The surface this nanobody covered was a stretch of beta strands and adjoining loops, where exposed aromatic and aliphatic side chains lay among polar and charged ones. It belonged to our target, a DUF1990 domain-containing protein from a Planctomycetota bacterium.

Here was the target: MPEIVSTYTTRVSGLWSSRHEVALETANGREVQGTLTIERGPLGAVRSGTYRPIKGAVFVFERDPGMVRGQFMMWSESREWIGSTIRFHALRRVIDINTGGKPFKLAPREGFGRGWSLYAPKTGEVARICMPIVGRSARIEVYRKTPYTLLLLAYFLGTQALLESLWPGPTAQKMAAEAV

And here was the starting nanobody: QVQLVESGGGLVQAGGSLRLSCAVSGRTSGISFLGWFRQAPGKEREFVAGIFWKSGKTYVADSAKGRFTISRDNAKNSVYLQMDSLKPEDTALYYCAALVIYSGGGSDYGRSKIYWGQGTQVTVSS

Nothing here was measured; every structure and outcome was a prediction. I have numbered each chain sequentially, without an antibody numbering scheme.

The first step was S32L in CDR1, where the binder's serine only grazed target Asp64. The verdict was probably a far worse binder. No reliable binding pose emerged, and the serine stayed. Perhaps a greasy leucine was a poor neighbour for that carboxylate.

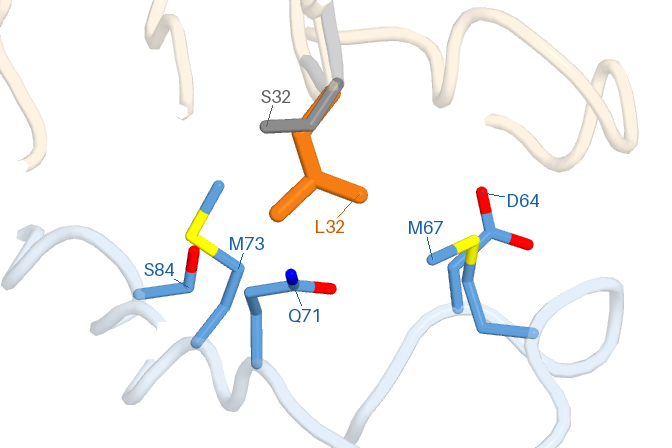
S32L is shown near target Asp64, Gln71 and Met73, with the old side chain gray, the new one orange and target residues blue. Each close-up shows one of several predicted models, with close polar atoms joined by dashes; the text counts only contacts that most of the models share.

Next came K54S/K113E. In CDR2, Lys54 made a backbone hydrogen bond to target Asp64 and rested on target Gly66, while Lys113 in CDR3 brushed target Asn98. The predicted outcome was a more stable complex, and this became the best design so far. Both new residues touched the target only lightly, and binder Tyr59 lost its packing on target Glu62, so the contacts did not explain the gain. Shedding positive charge may have helped, but neither substitution was tested alone.

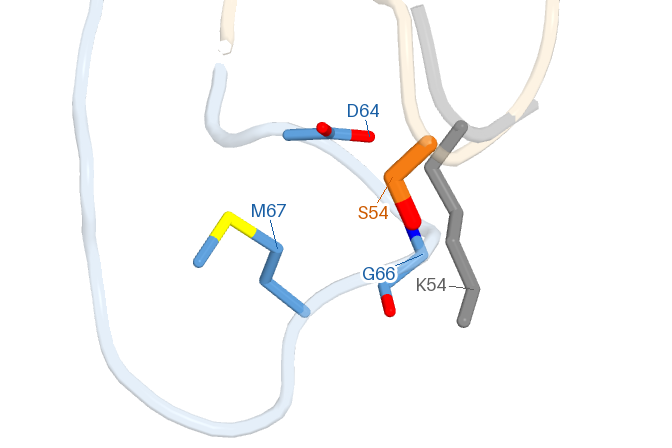
K54S is shown beside target Asp64, Gly66 and Met67.

On that background came S54N/I101V. Binder Ser54 skimmed target Asp64, Gly66 and Met67, and Ile101 in CDR3 lay against target Ile86. Relative to the best design so far, the predicted interaction was neither stronger nor weaker, and the pair was dropped. Asparagine settled on target Gly66 and valine still reached Ile86, while binder Tyr109 lost its packing on target Arg92. These conservative changes seemed tolerable, though they might have offset each other.

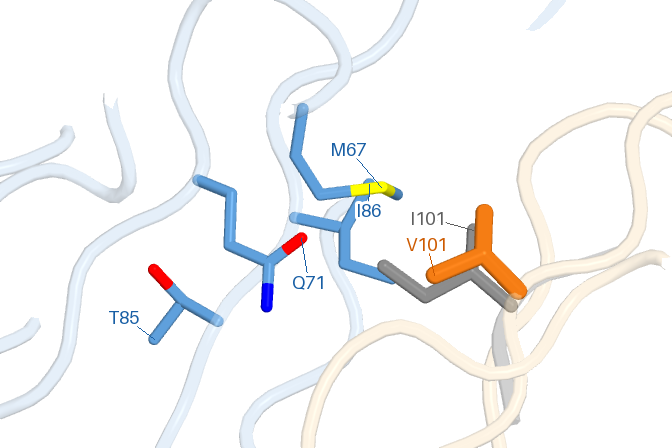
I101V is shown with target Gln71, Thr85 and Ile86.

G110S changed a CDR3 glycine lying loosely against target Ile86, Arg92 and Asp96. It was probably a neutral change, and glycine was retained. The serine met target Phe88, and binder Leu99 and Ile114 gained packing, but binder Tyr109 lost its contact with target His89 and its backbone hydrogen bond to target Arg92. Gains and losses plausibly cancelled.

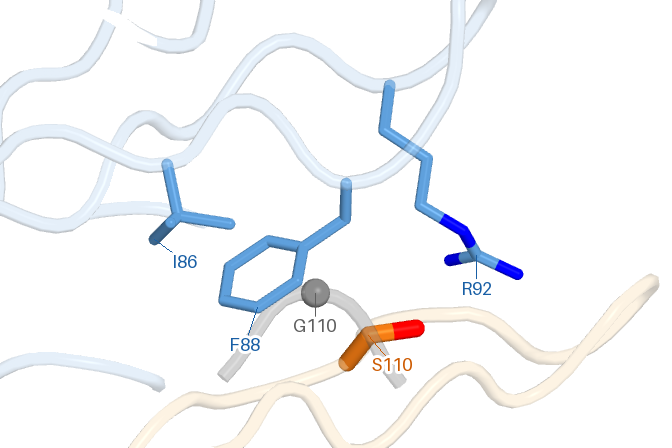
G110S is shown among target Ile86, Phe88 and Arg92.

Further along CDR3 came S112G. This serine leaned on target Ile86 and hydrogen-bonded to target Asp96 and Asn98, with a backbone bond to Asp96 as well. The substitution was predicted to destabilize the complex severely, and it was discarded. No trustworthy pose remained. Glycine has no hydroxyl and makes a loop more flexible, so it probably undid a polar anchor.

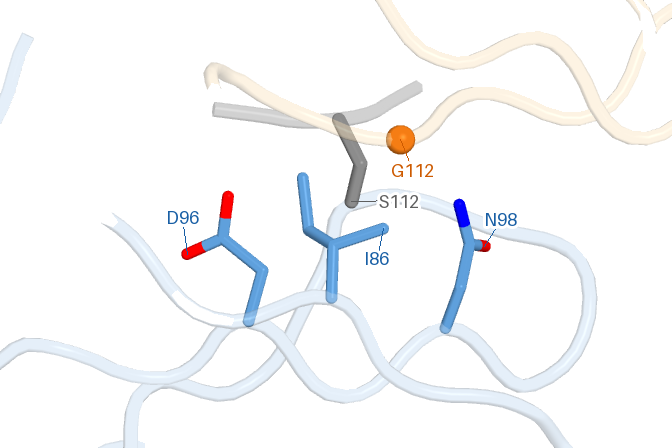
S112G is shown with target Ile86, Asp96 and Asn98.

F52V replaced a CDR2 ring that lay across target Asp64, Pro65 and Met73. Against the best design so far, it made the modelled interaction stronger, and it was carried forward. Valine kept only the Met73 contact. Elsewhere, binder Leu99 and Ile114 gained packing on target Ile86 and Gly100, respectively, while binder Ser32 lost a hydrogen bond to target Gln71 and binder Tyr109 lost packing on target Arg92. My reading was that a smaller side chain let CDR3 seat more comfortably.

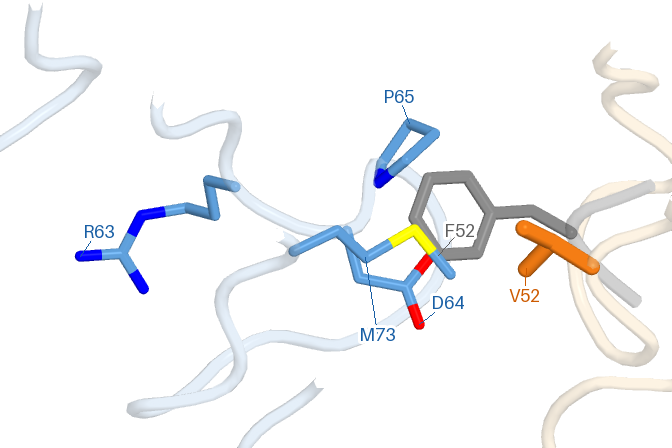
F52V is shown near target Asp64, Pro65 and Met73.

Then came V52I/I114Y, changing that valine on target Met73 along with a CDR3 isoleucine nestled against target Trp81, Asn98 and Gly100. This was probably a much worse binder, and it was set aside. The nanobody could not be placed with confidence. Tyrosine may have been too bulky for its niche, but the extra carbon at binder position 52 could also have mattered.

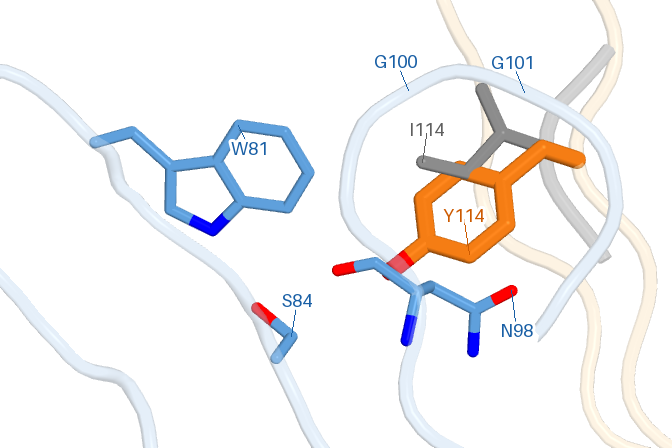
I114Y is shown among target Trp81, Asn98 and Gly100.

S32G removed the side chain of the CDR1 serine, by now in faint contact with target Gln71 and Ile86. The computed outcome was a greatly destabilized complex, so serine remained. There was no dependable pose, and such slight contacts hardly explained the loss. Added flexibility in CDR1 was one possibility.

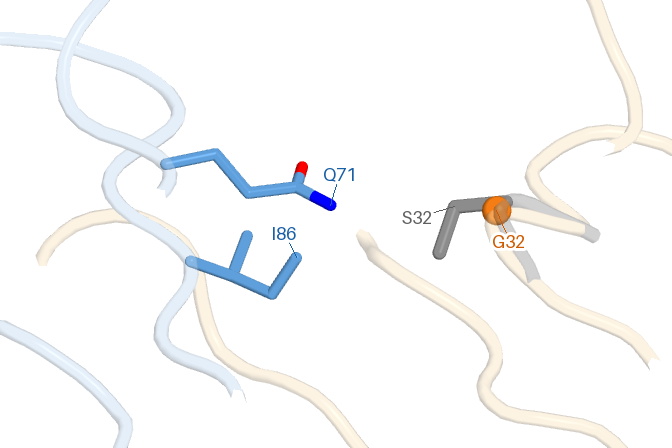
S32G is shown beside target Gln71 and Ile86.

G110R returned to the CDR3 glycine, which just reached target Ile86, Phe88, Arg92 and Asp96. Compared with the best design so far, the predicted interaction was far weaker, and the substitution was rejected. No convincing complex formed. Since serine had been tolerated here, the likely trouble was arginine's length, or its charge near target Arg92.

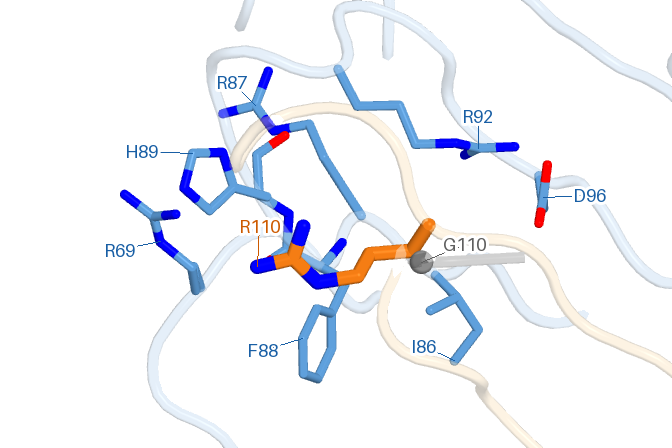
G110R is shown with target Ile86, Phe88, Arg92 and Asp96.

Next door, Y109R replaced a tyrosine that lay on target Phe88 and His89 and made a backbone hydrogen bond to target Arg92. The prediction was a far worse binder, and tyrosine stayed. Without a credible pose, I could only infer that this partly aromatic patch preferred a ring to another positive charge.

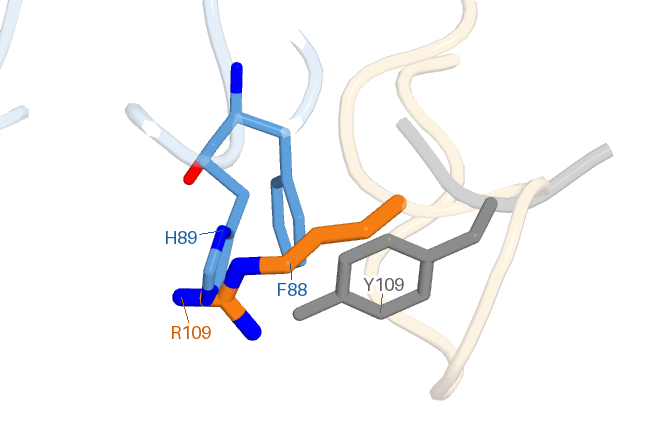
Y109R is shown beside target Phe88 and His89.

S32Y/F33S altered adjacent CDR1 residues: the serine that brushed target Gln71 and Ile86, and a phenylalanine pressed against target Met73 and Trp75. Together they sharply destabilized the modelled complex, and neither was kept. The pose became uncertain. Losing the phenylalanine's hydrophobic contact was a plausible cause, although crowding by tyrosine could not be excluded.

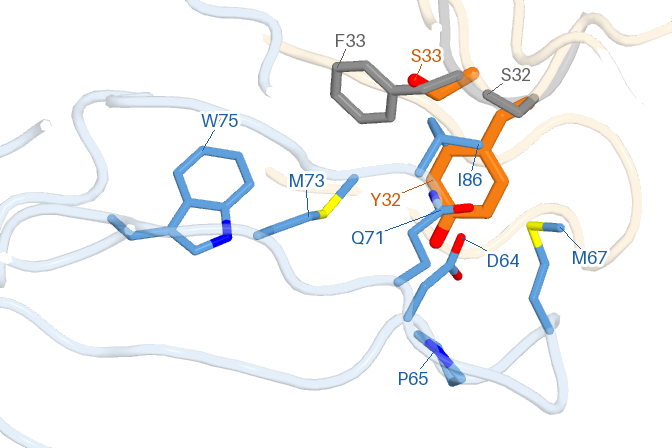
S32Y/F33S is shown near target Gln71, Met73, Trp75 and Ile86.

L99R changed a CDR3 leucine resting on target Ile86 and Asn98. Relative to the best design so far, binding was expected to be much weaker, so leucine stayed. No reliable arrangement was found. Arginine probably forced a long, charged group into a space suited to compact, nonpolar packing.

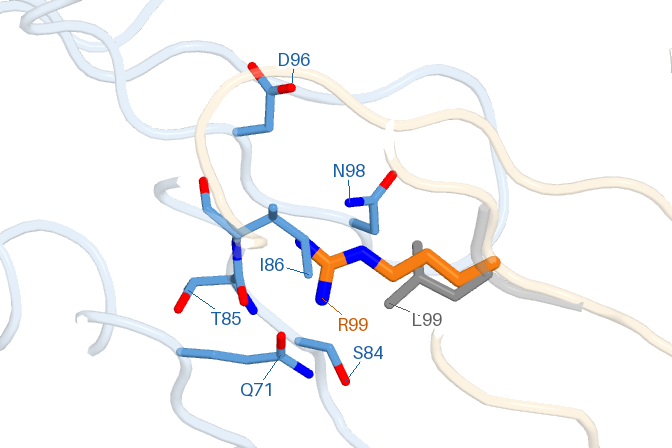
L99R is shown among target Ser84, Ile86, Asp96 and Asn98.

S32H revisited the CDR1 serine, still only glancing off target Gln71 and Ile86. This was probably a far better binder, and it became the best design so far. Histidine hydrogen-bonded to target Asp64 and packed against target Ile86. Its compact polar ring apparently did both jobs, whereas leucine lacked a side-chain donor and glycine could do neither. Tyrosine might have been too long, but it was never tried alone.

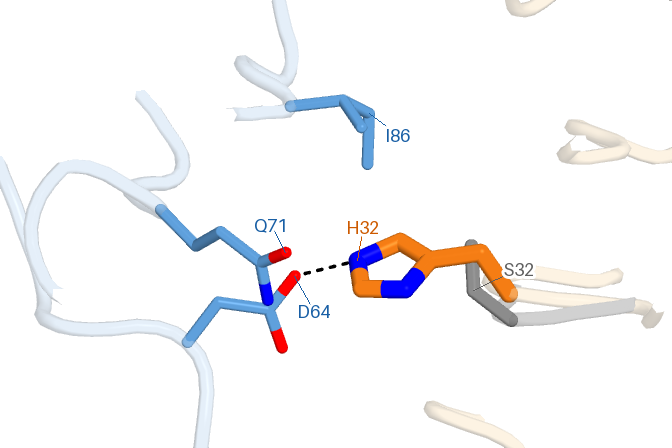
S32H is shown with target Asp64, Gln71 and Ile86.

R111P replaced a CDR3 arginine in marginal contact with target Phe88 and Asp96. The predicted outcome was a much less stable complex, and arginine was retained. No clear pose survived, which those light contacts did not explain. Proline restricts the backbone and may have distorted the loop beside binder Ser112.

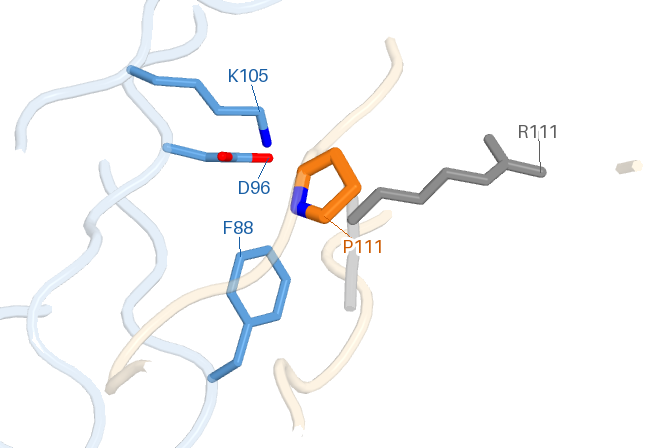
R111P is shown near target Phe88, Asp96 and Lys105.

F33D changed the CDR1 phenylalanine, which now sat on target Met73. Against the best design so far, it made the computed interaction far weaker, and it was dropped. The binder again had no dependable placement. A carboxylate was probably a poor partner for methionine, consistent with the earlier loss when serine replaced this ring as part of a pair.

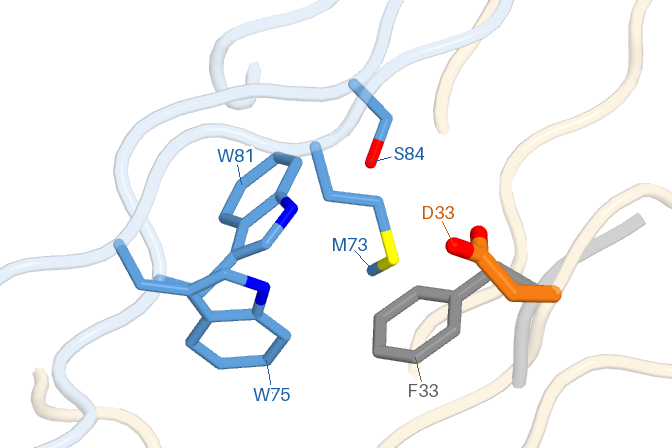
F33D is shown with target Met73, Trp75 and Trp81.

The best design overall therefore carried S32H/F52V/K54S/K113E. It had a confidently modelled interface and was predicted to bind far better than the start.

Here was its sequence: QVQLVESGGGLVQAGGSLRLSCAVSGRTSGIHFLGWFRQAPGKEREFVAGIVWSSGKTYVADSAKGRFTISRDNAKNSVYLQMDSLKPEDTALYYCAALVIYSGGGSDYGRSEIYWGQGTQVTVSS

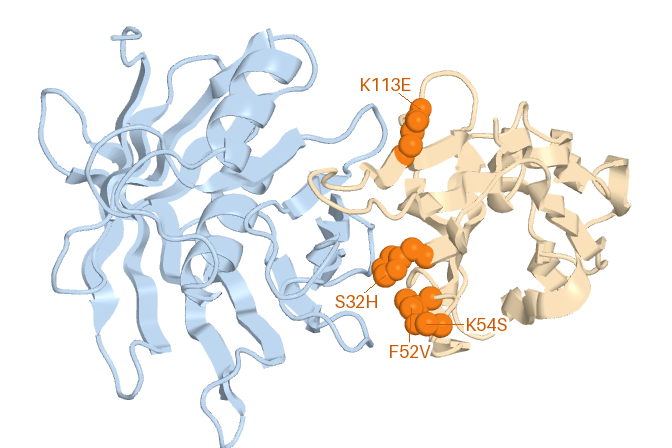
The whole final complex is shown with the target pale blue, the binder pale orange and the side chains that differ from the start as orange spheres.

So what did this target want? The predictions favored hydrophobic cover for its exposed nonpolar residues: binder Phe33 on target Met73, binder Leu99 and Ile101 on target Ile86, and binder Ile114 on target Trp81, joined by the framework's Phe37 and Phe47, which were never varied. They also favored well-placed polar groups, with binder His32 bonding to target Asp64 and binder Ser112 to target Asp96 and Asn98.

Around those contacts, they preferred valine to phenylalanine at binder position 52, tyrosine to arginine at 109, and something small at 110. Binder Ser54 and Glu113 were favored as a pair, and the glutamate formed a salt bridge with target Lys102 in the final model. What they advised against in the binder was aspartate at 33, arginine at 99, 109 or 110, leucine at 32, glycine at 32 or 112, and proline at 111. In short, the predictions favored keeping charge off the packing positions and preserving the shape and hydrogen bonds of the loops.